# Variants of a minibinder against an NlpC/P60 domain-containing protein

The target was an NlpC/P60 domain-containing protein from Hyphomicrobiales.

Target sequence: MPDRLSAWQLEAFSRLIGAPYDPENRAPGFHCWGAFCAAQEILGRAGFPEFVPDSMTNRARIAALTGHPERGRWREIAAPEHGCAVLMGRSSLPIHIGCWLAIDGGGVLHAVPGPGVVFETLSRLRLASWRCITFHLPV

Starting binder sequence: GNNFYYKLFEYLSKLNPKQREVFFKLLAKFLDKNGGNFSTAEAAKTLKKIFEAVISGKYDDDFDF

Folding the sequences together gives this model.
Amino acid sequence: MPDRLSAWQLEAFSRLIGAPYDPENRAPGFHCWGAFCAAQEILGRAGFPEFVPDSMTNRARIAALTGHPERGRWREIAAPEHGCAVLMGRSSLPIHIGCWLAIDGGGVLHAVPGPGVVFETLSRLRLASWRCITFHLPV
Amino acid sequence: GNNFYYKLFEYLSKLNPKQREVFFKLLAKFLDKNGGNFSTAEAAKTLKKIFEAVISGKYDDDFDF
Repeated sequence: MPDRLSAWQLEAFSRLIGAPYDPENRAPGFHCWGAFCAAQEILGRAGFPEFVPDSMTNRARIAALTGHPERGRWREIAAPEHGCAVLMGRSSLPIHIGCWLAIDGGGVLHAVPGPGVVFETLSRLRLASWRCITFHLPV
Repeated sequence: GNNFYYKLFEYLSKLNPKQREVFFKLLAKFLDKNGGNFSTAEAAKTLKKIFEAVISGKYDDDFDF
């Protein structure tokens, strides 16, 4: 069932939806990296190191997402796969991250200022001006 | 097919915390009853039925899908 969730995963992801955005990643809220890690835990992957500082500038986000040692353990892939990381940028330099879920034809689970944790299609992300979107599998 | 999870998440976004807990209880009953097997059409009807019951307050322990 690579494009479907188990019953407990469905409930767990459903409980994430609508959680508030918090740039400090304080419960019950999430910043983008926090929501990505929570999604990975639901999918059975834990122990991602903290590499994106809380309350960071876009410059720091770019540095963390492109140059951090954990980033070197990820492999870029041409098409999204269930559970992969989705890096998003207004330019070629990423400032945002989400988790791909292969459900209902696919989409990105991510924490967004305003609505909080949402699940969005690539078409909706592109309309929101995410101009550079790339997919990555942790090795 | 292409709507079950998007509809689920849309309904959840419209509920306050108390309503979400009731929704989750009813959803869990649906999933237990069906063993996680359901057609897209049946799933969509069930989600709508649960959502309407939650927002109206018209449900009980015997809620029937």

Every structure and binding outcome described here was predicted by computation rather than measured.

## 1. Y6A

In the starting binder, the initial template, Tyr6 of helix 1 lay against target Asp104, Phe119 and Thr121 and hydrogen-bonded to the backbone of target Gly106. Predicted affinity fell with alanine. Only a backbone hydrogen bond to target Asp104 remained at this position, suggesting that the ring's contacts had supported the starting pose.

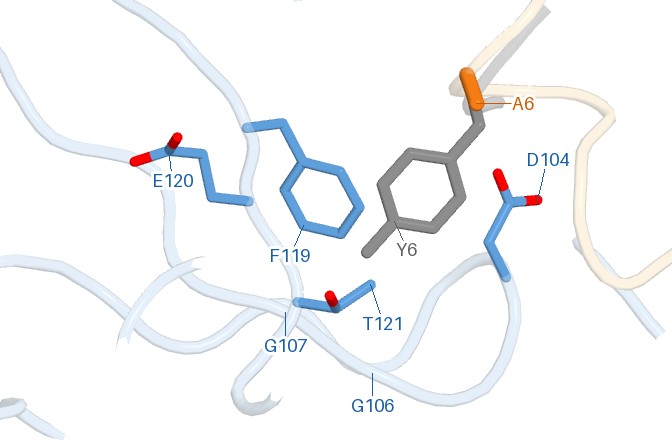
Y6A near target Asp104, Phe119 and Thr121, with the old side chain in gray, the new one in orange and target residues in blue. Here and below, any dashes link polar atoms that lie close in one sampled model; the text goes by what most predictions agree on, which may be fewer bonds.

## 2. N3Y

Binder Asn3, in the N-terminal loop, only grazed target Asp104. Tyrosine was expected to reduce affinity greatly. The variant could not be placed reliably on the target; a bulky ring may have fitted poorly here.

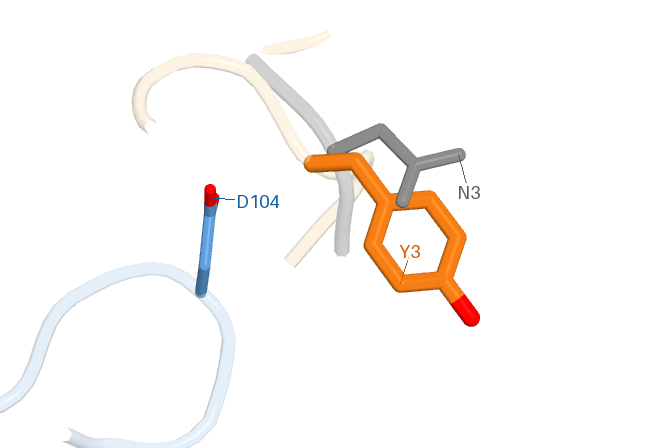
N3Y beside target Asp104.

## 3. A44V

Binder Ala44, in helix 3, had no consistent contact with the target. The predicted effect of valine was negative, and the binding pose became uncertain. Contacts did not explain this, although a β-branched side chain might have disturbed the helix.

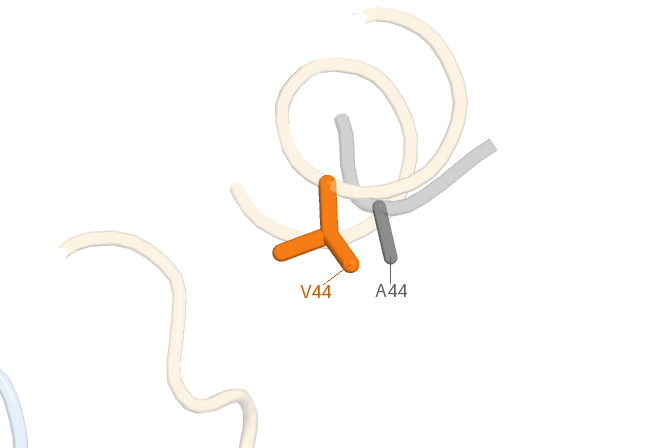
A44V, with no target residue close enough to be drawn.

## 4. F4E, Y5M, E21Y, L27I

Binder Phe4 and Tyr5 (helix 1) and Leu27 (helix 2) all touched target Leu10, with Tyr5 also reaching target Leu5, Ile103 and Asp104. Binder Glu21 (helix 2) formed a salt bridge with target Arg15. Predicted affinity dropped sharply, and no dependable pose emerged. Losing aromatic rings and a charge pair could both have contributed, but no mutation could be singled out.

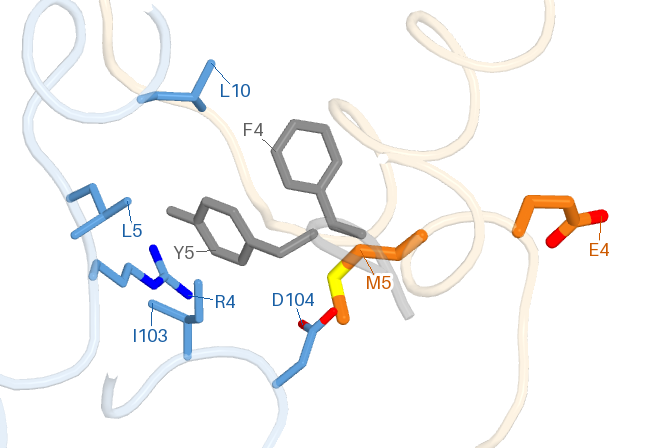
Y5M and F4E near target Leu5, Leu10, Ile103 and Asp104, with the variant laid onto the earlier design's pose.

## 5. Y5F, Y6D, R20F, A28H

In helix 1, binder Tyr5 and Tyr6 hydrogen-bonded to the backbones of target Leu5 and Gly106, respectively. In helix 2, Arg20 bonded to the backbone of target Ile17, while Ala28 made no lasting contact. Predicted affinity rose, and this variant became the template.

The pose shifted. Binder Phe5 settled among target Leu10, Phe13, Ile17, Ile103 and Phe119, a hydrophobic patch that plausibly suited a ring without a hydroxyl. Binder Asp6 formed a salt bridge with target Arg124, His28 hydrogen-bonded to target Glu11, and Phe20 had no regular partner. Binder Leu8 moved from target Leu10 to Ser14 and Ile17. The gain could be credited only to the mutations as a group.

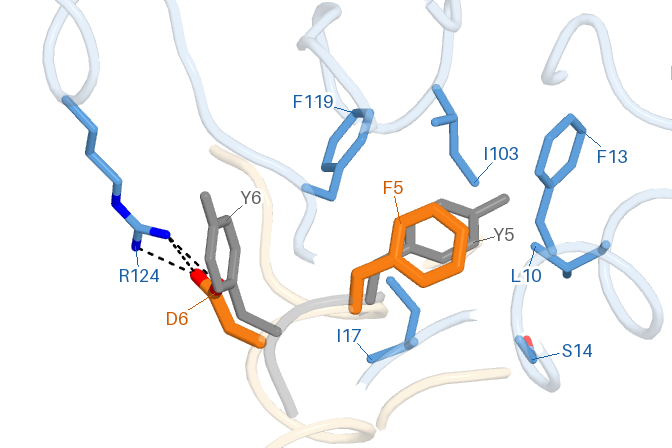
Y5F and Y6D near target Leu10, Phe13, Ile17, Phe119 and Arg124, with the old binder laid onto the new pose.

## 6. F9Y

Binder Phe9, in helix 1, rested against target Ile17, Gly18, Pro115 and Val118. Tyrosine was expected to enhance affinity and was carried forward in the template. The ring kept these contacts and added a hydrogen bond to the backbone of target Pro115, while binder Asn3 gained contact with target Phe119. The hydroxyl probably helped by finding a polar partner without sacrificing nonpolar packing.

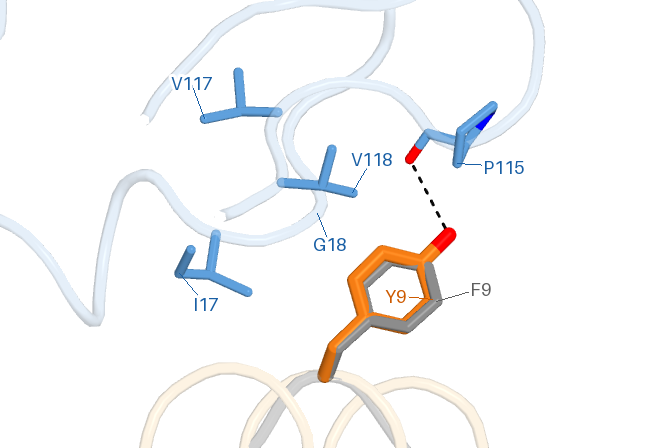
F9Y among target Ile17, Gly18, Pro115 and Val118.

## 7. F4W, L12K, F24Y, S39P

Binder Phe4 touched target Leu10, and Phe24 (helix 2) lay over target Ser14 and Arg15. Binder Leu12 (helix 1) brushed target Ser14 and Ile17, as loop residue Ser39 did target Asp3. By the model, this variant was far less likely to bind.

New hydrogen bonds did form: binder Trp4 and Tyr24 with target Ser14, and Lys12 with the backbones of target Arg15 and Ile17. However, binder Tyr24 no longer lay against target Arg15, and Thr40, next to the new proline, lost its packing with target Asp3 and Ile103. The added bonds may not have repaid the disturbed fit.

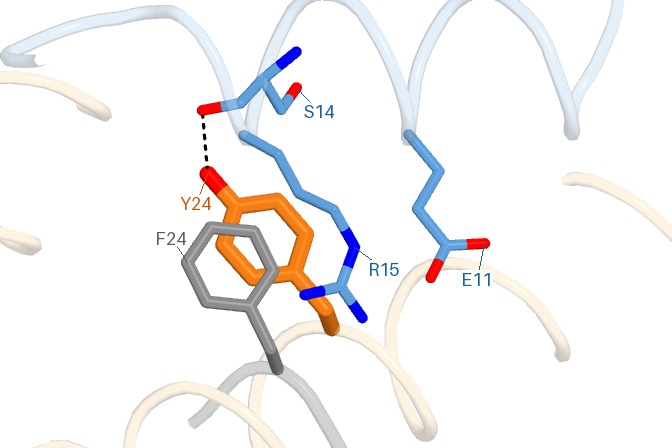
F24Y near target Glu11, Ser14 and Arg15.

## 8. F24H

Binder Phe24 covered Ser14 and Arg15 of the target helix. With histidine, predicted affinity decreased steeply. The new ring touched the same residues, so its own contacts did not explain the loss, though elsewhere binder Phe5 traded target Leu10 for Leu101. A smaller, more polar ring may have supported the surrounding packing less well.

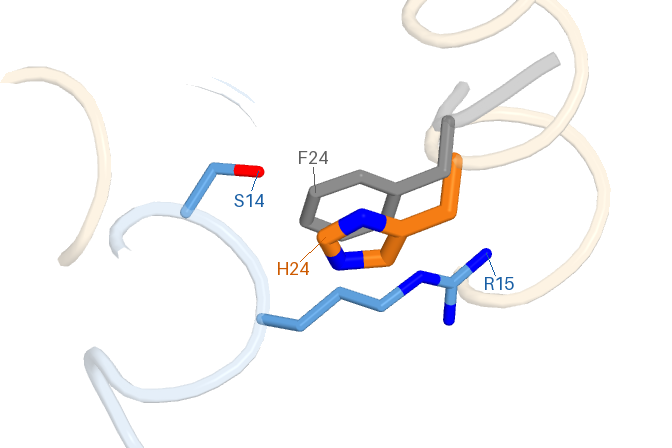
F24H against target Ser14 and Arg15.

## 9. F4L, F24L, L31I, F38W

All of these binder residues faced the target helix: Phe4 at Leu10, Phe24 at Ser14 and Arg15, Leu31 (helix 2) at Glu11, and loop residue Phe38 at Ala7 and Leu10. The predicted effect was strongly negative.

Binder Leu24, Ile31 and Trp38 retained their partners, and Trp38 added a backbone hydrogen bond to target Leu5. Yet binder Leu4 and Phe5 both lost target Leu10, and Tyr9 lost target Pro115. The altered side-chain shapes together seem to have unseated helix 1.

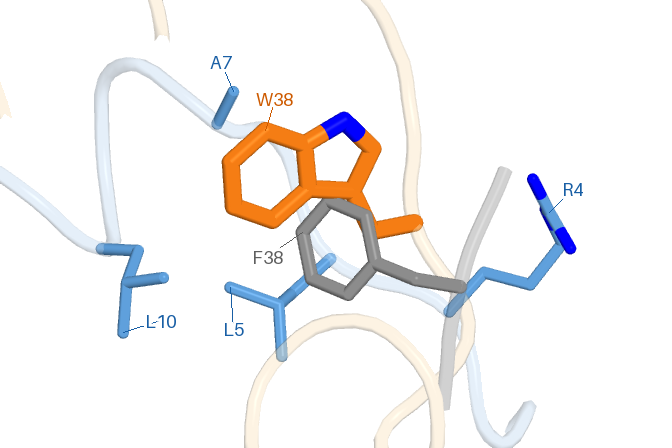
F38W near target Leu5, Ala7 and Leu10.

## 10. F4H

Binder Phe4 leaned on target Leu10 and made a backbone hydrogen bond to target Asp104. Histidine caused a large fall in predicted affinity and left the pose unresolved. Imidazole was probably too small and polar a partner for the leucine.

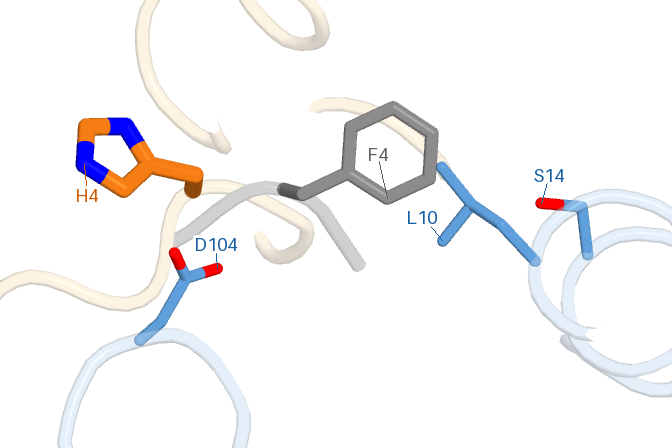
F4H near target Leu10, Ser14 and Asp104, with the variant laid onto the earlier design's pose.

## 11. N3Q, F5I, D6N, A43V

Binder Asn3 contacted target Asp104 and Phe119, and Phe5 occupied the hydrophobic patch. Binder Asp6 by now only skimmed target Phe119, while Ala43 (helix 3) had no stable contact. The model rated the variant much less likely to bind and gave no trustworthy pose. Isoleucine may have filled the patch poorly, but its effect was not isolated.

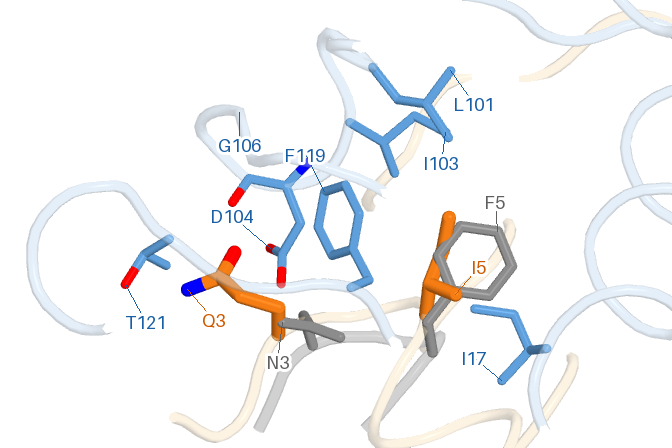
F5I and N3Q near target Ile17, Ile103, Asp104 and Phe119.

## 12. F4Y

Binder Phe4, early in helix 1, had target Leu10 as its packing partner. Predicted affinity was essentially unchanged with tyrosine, and the template kept phenylalanine. Tyr4 preserved the contacts and added a hydrogen bond to target Ser14, whose benefit may have been offset by the cost of desolvating the hydroxyl.

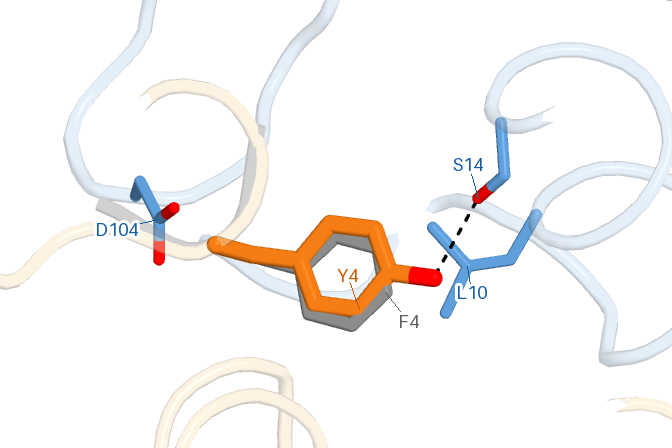
F4Y near target Leu10, Ser14 and Asp104.

## 13. G1S, F5I, L8K, S39T

Binder loop residues Gly1 and Ser39 made glancing contacts with target Arg124 and Asp3, respectively. Binder Phe5 sat in the hydrophobic patch, and Leu8 touched target Ser14 and Ile17. Predicted affinity fell markedly, with no credible pose. Placing a charge beside target Ile17 was a possible cause, as was F5I, shared with variant 11.

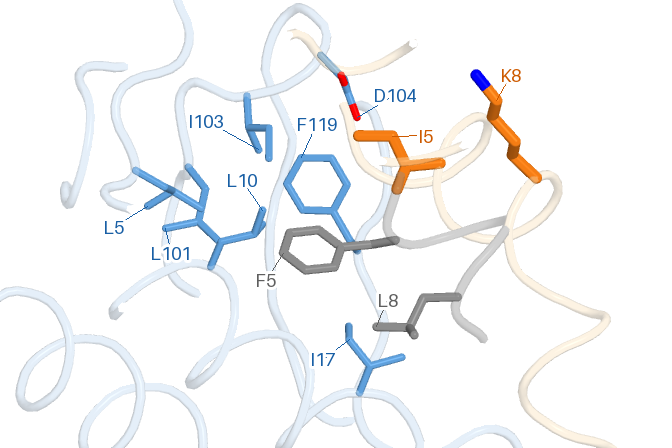
F5I and L8K near target Leu10, Ile17, Ile103 and Phe119, with the variant laid onto the earlier design's pose.

## 14. F38Q

Binder Phe38, in the loop before helix 3, pressed against target Ala7 and Leu10. A large decrease in affinity was predicted for glutamine. Gln38 made no persistent contact, and binder Thr40 lost its packing with target Asp3 and Ile103. The ring apparently both covered nonpolar surface and held the neighboring segment in place.

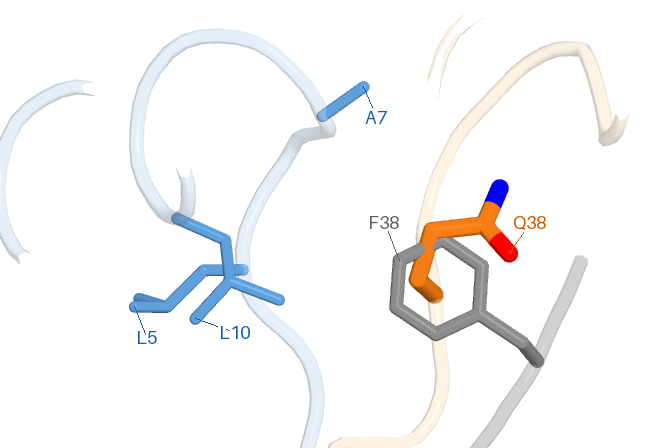
F38Q near target Leu5, Ala7 and Leu10.

## 15. D6N, L27R

Binder Asp6 and Leu27 made only marginal contact with target Phe119 and Ser14, respectively. The pair of mutations was expected to reduce affinity substantially, and the pose could not be established. The slight original contacts offered little explanation, although arginine may have disrupted hydrophobic packing around helix 2.

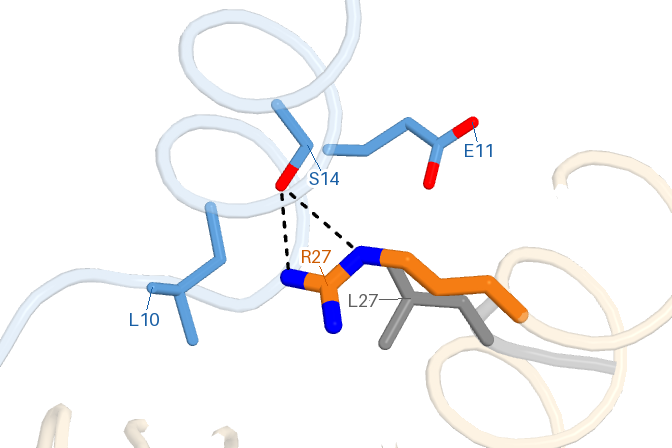
L27R near target Leu10, Glu11 and Ser14.

## 16. Y9M, H28K, G36D, T40N

Binder Tyr9 hydrogen-bonded to the backbone of target Pro115, and His28 to target Glu11. Loop residue Gly36 grazed target Ala7. Binder Thr40 (helix 3) hydrogen-bonded to target Asp3 and Asp104 and touched Ile103. The predicted effect was severely negative, and the model found no convincing pose. Methionine could not supply the hydroxyl favored in variant 6, but any of the other mutations may also have contributed.

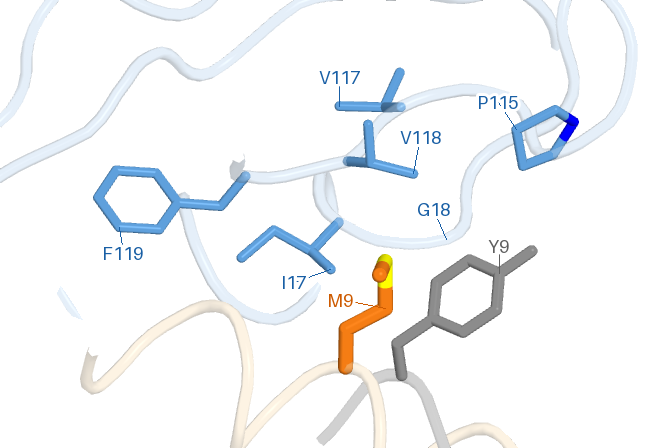
Y9M near target Ile17, Gly18, Pro115 and Val118.

## 17. F4Y, T40I

Binder Phe4 contacted target Leu10, while Thr40 lay against target Asp3 and Ile103 and hydrogen-bonded to Asp3 and Asp104. Predicted affinity increased, and both mutations were retained.

Binder Tyr4 again bonded to target Ser14. Ile40 gave up threonine's hydrogen bonds but nestled against target Asp3, Leu10, Ile103 and Asp104; binder Phe5 no longer reached Ile103, nor Asn3 Phe119. Because F4Y alone had been neutral on the same template, T40I probably drove the gain through added hydrophobic packing, though cooperation with Tyr4 was not excluded.

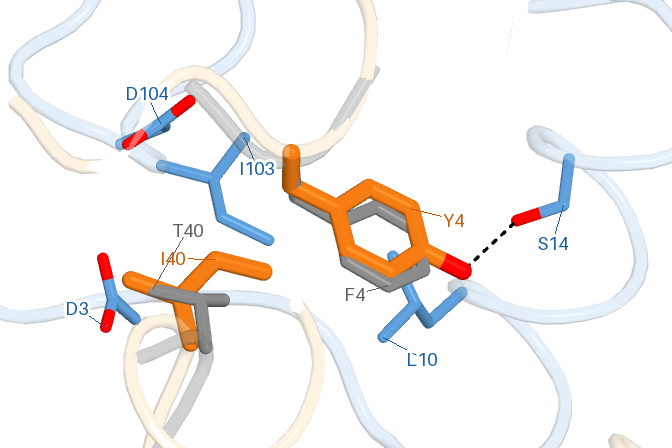
T40I and F4Y near target Asp3, Leu10, Ser14, Ile103 and Asp104.

## Best design and the target's preferences

Variant 17 was the best overall, carrying F4Y, Y5F, Y6D, F9Y, R20F, A28H and T40I. Its interface was modelled with confidence, and its predicted affinity was far above that of the starting binder.

Final binder sequence: GNNYFDKLYEYLSKLNPKQFEVFFKLLHKFLDKNGGNFSIAEAAKTLKKIFEAVISGKYDDDFDF

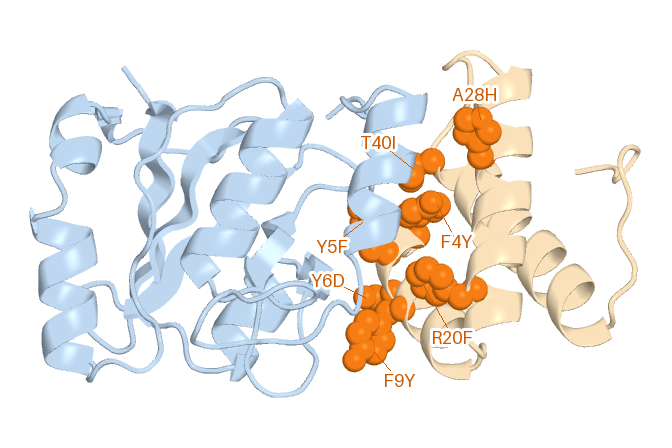
The final complex, with the target in pale blue, the binder in pale orange and side chains that differ from the start as orange spheres.

The predictions favored hydrophobic coverage of target Leu10 and the patch beside it. On the binder, this meant phenylalanine or tyrosine at position 4, phenylalanine at 5 and 38, and isoleucine at 40. Binder Phe24 covered target Ser14 and Arg15, with Leu8 and Leu31 adding contacts along the same target helix, though neither leucine was tested alone.

Polar groups were favored where they accompanied packing: binder Tyr9 at the backbone of target Pro115 and, less certainly, His28 at target Glu11. The backbones of binder residues 3 and 4 bonded to target Asp104. Binder Asp6 and Phe20 were carried along without a clear role in the final interface.

The predictions argued against replacing the rings at binder positions 4, 24 and 38 with smaller polar side chains and, on the starting binder, against tyrosine at 3, alanine at 6 and valine at 44. Extra hydrogen bonds did not by themselves ensure higher predicted affinity, and were best added with the hydrophobic fit intact.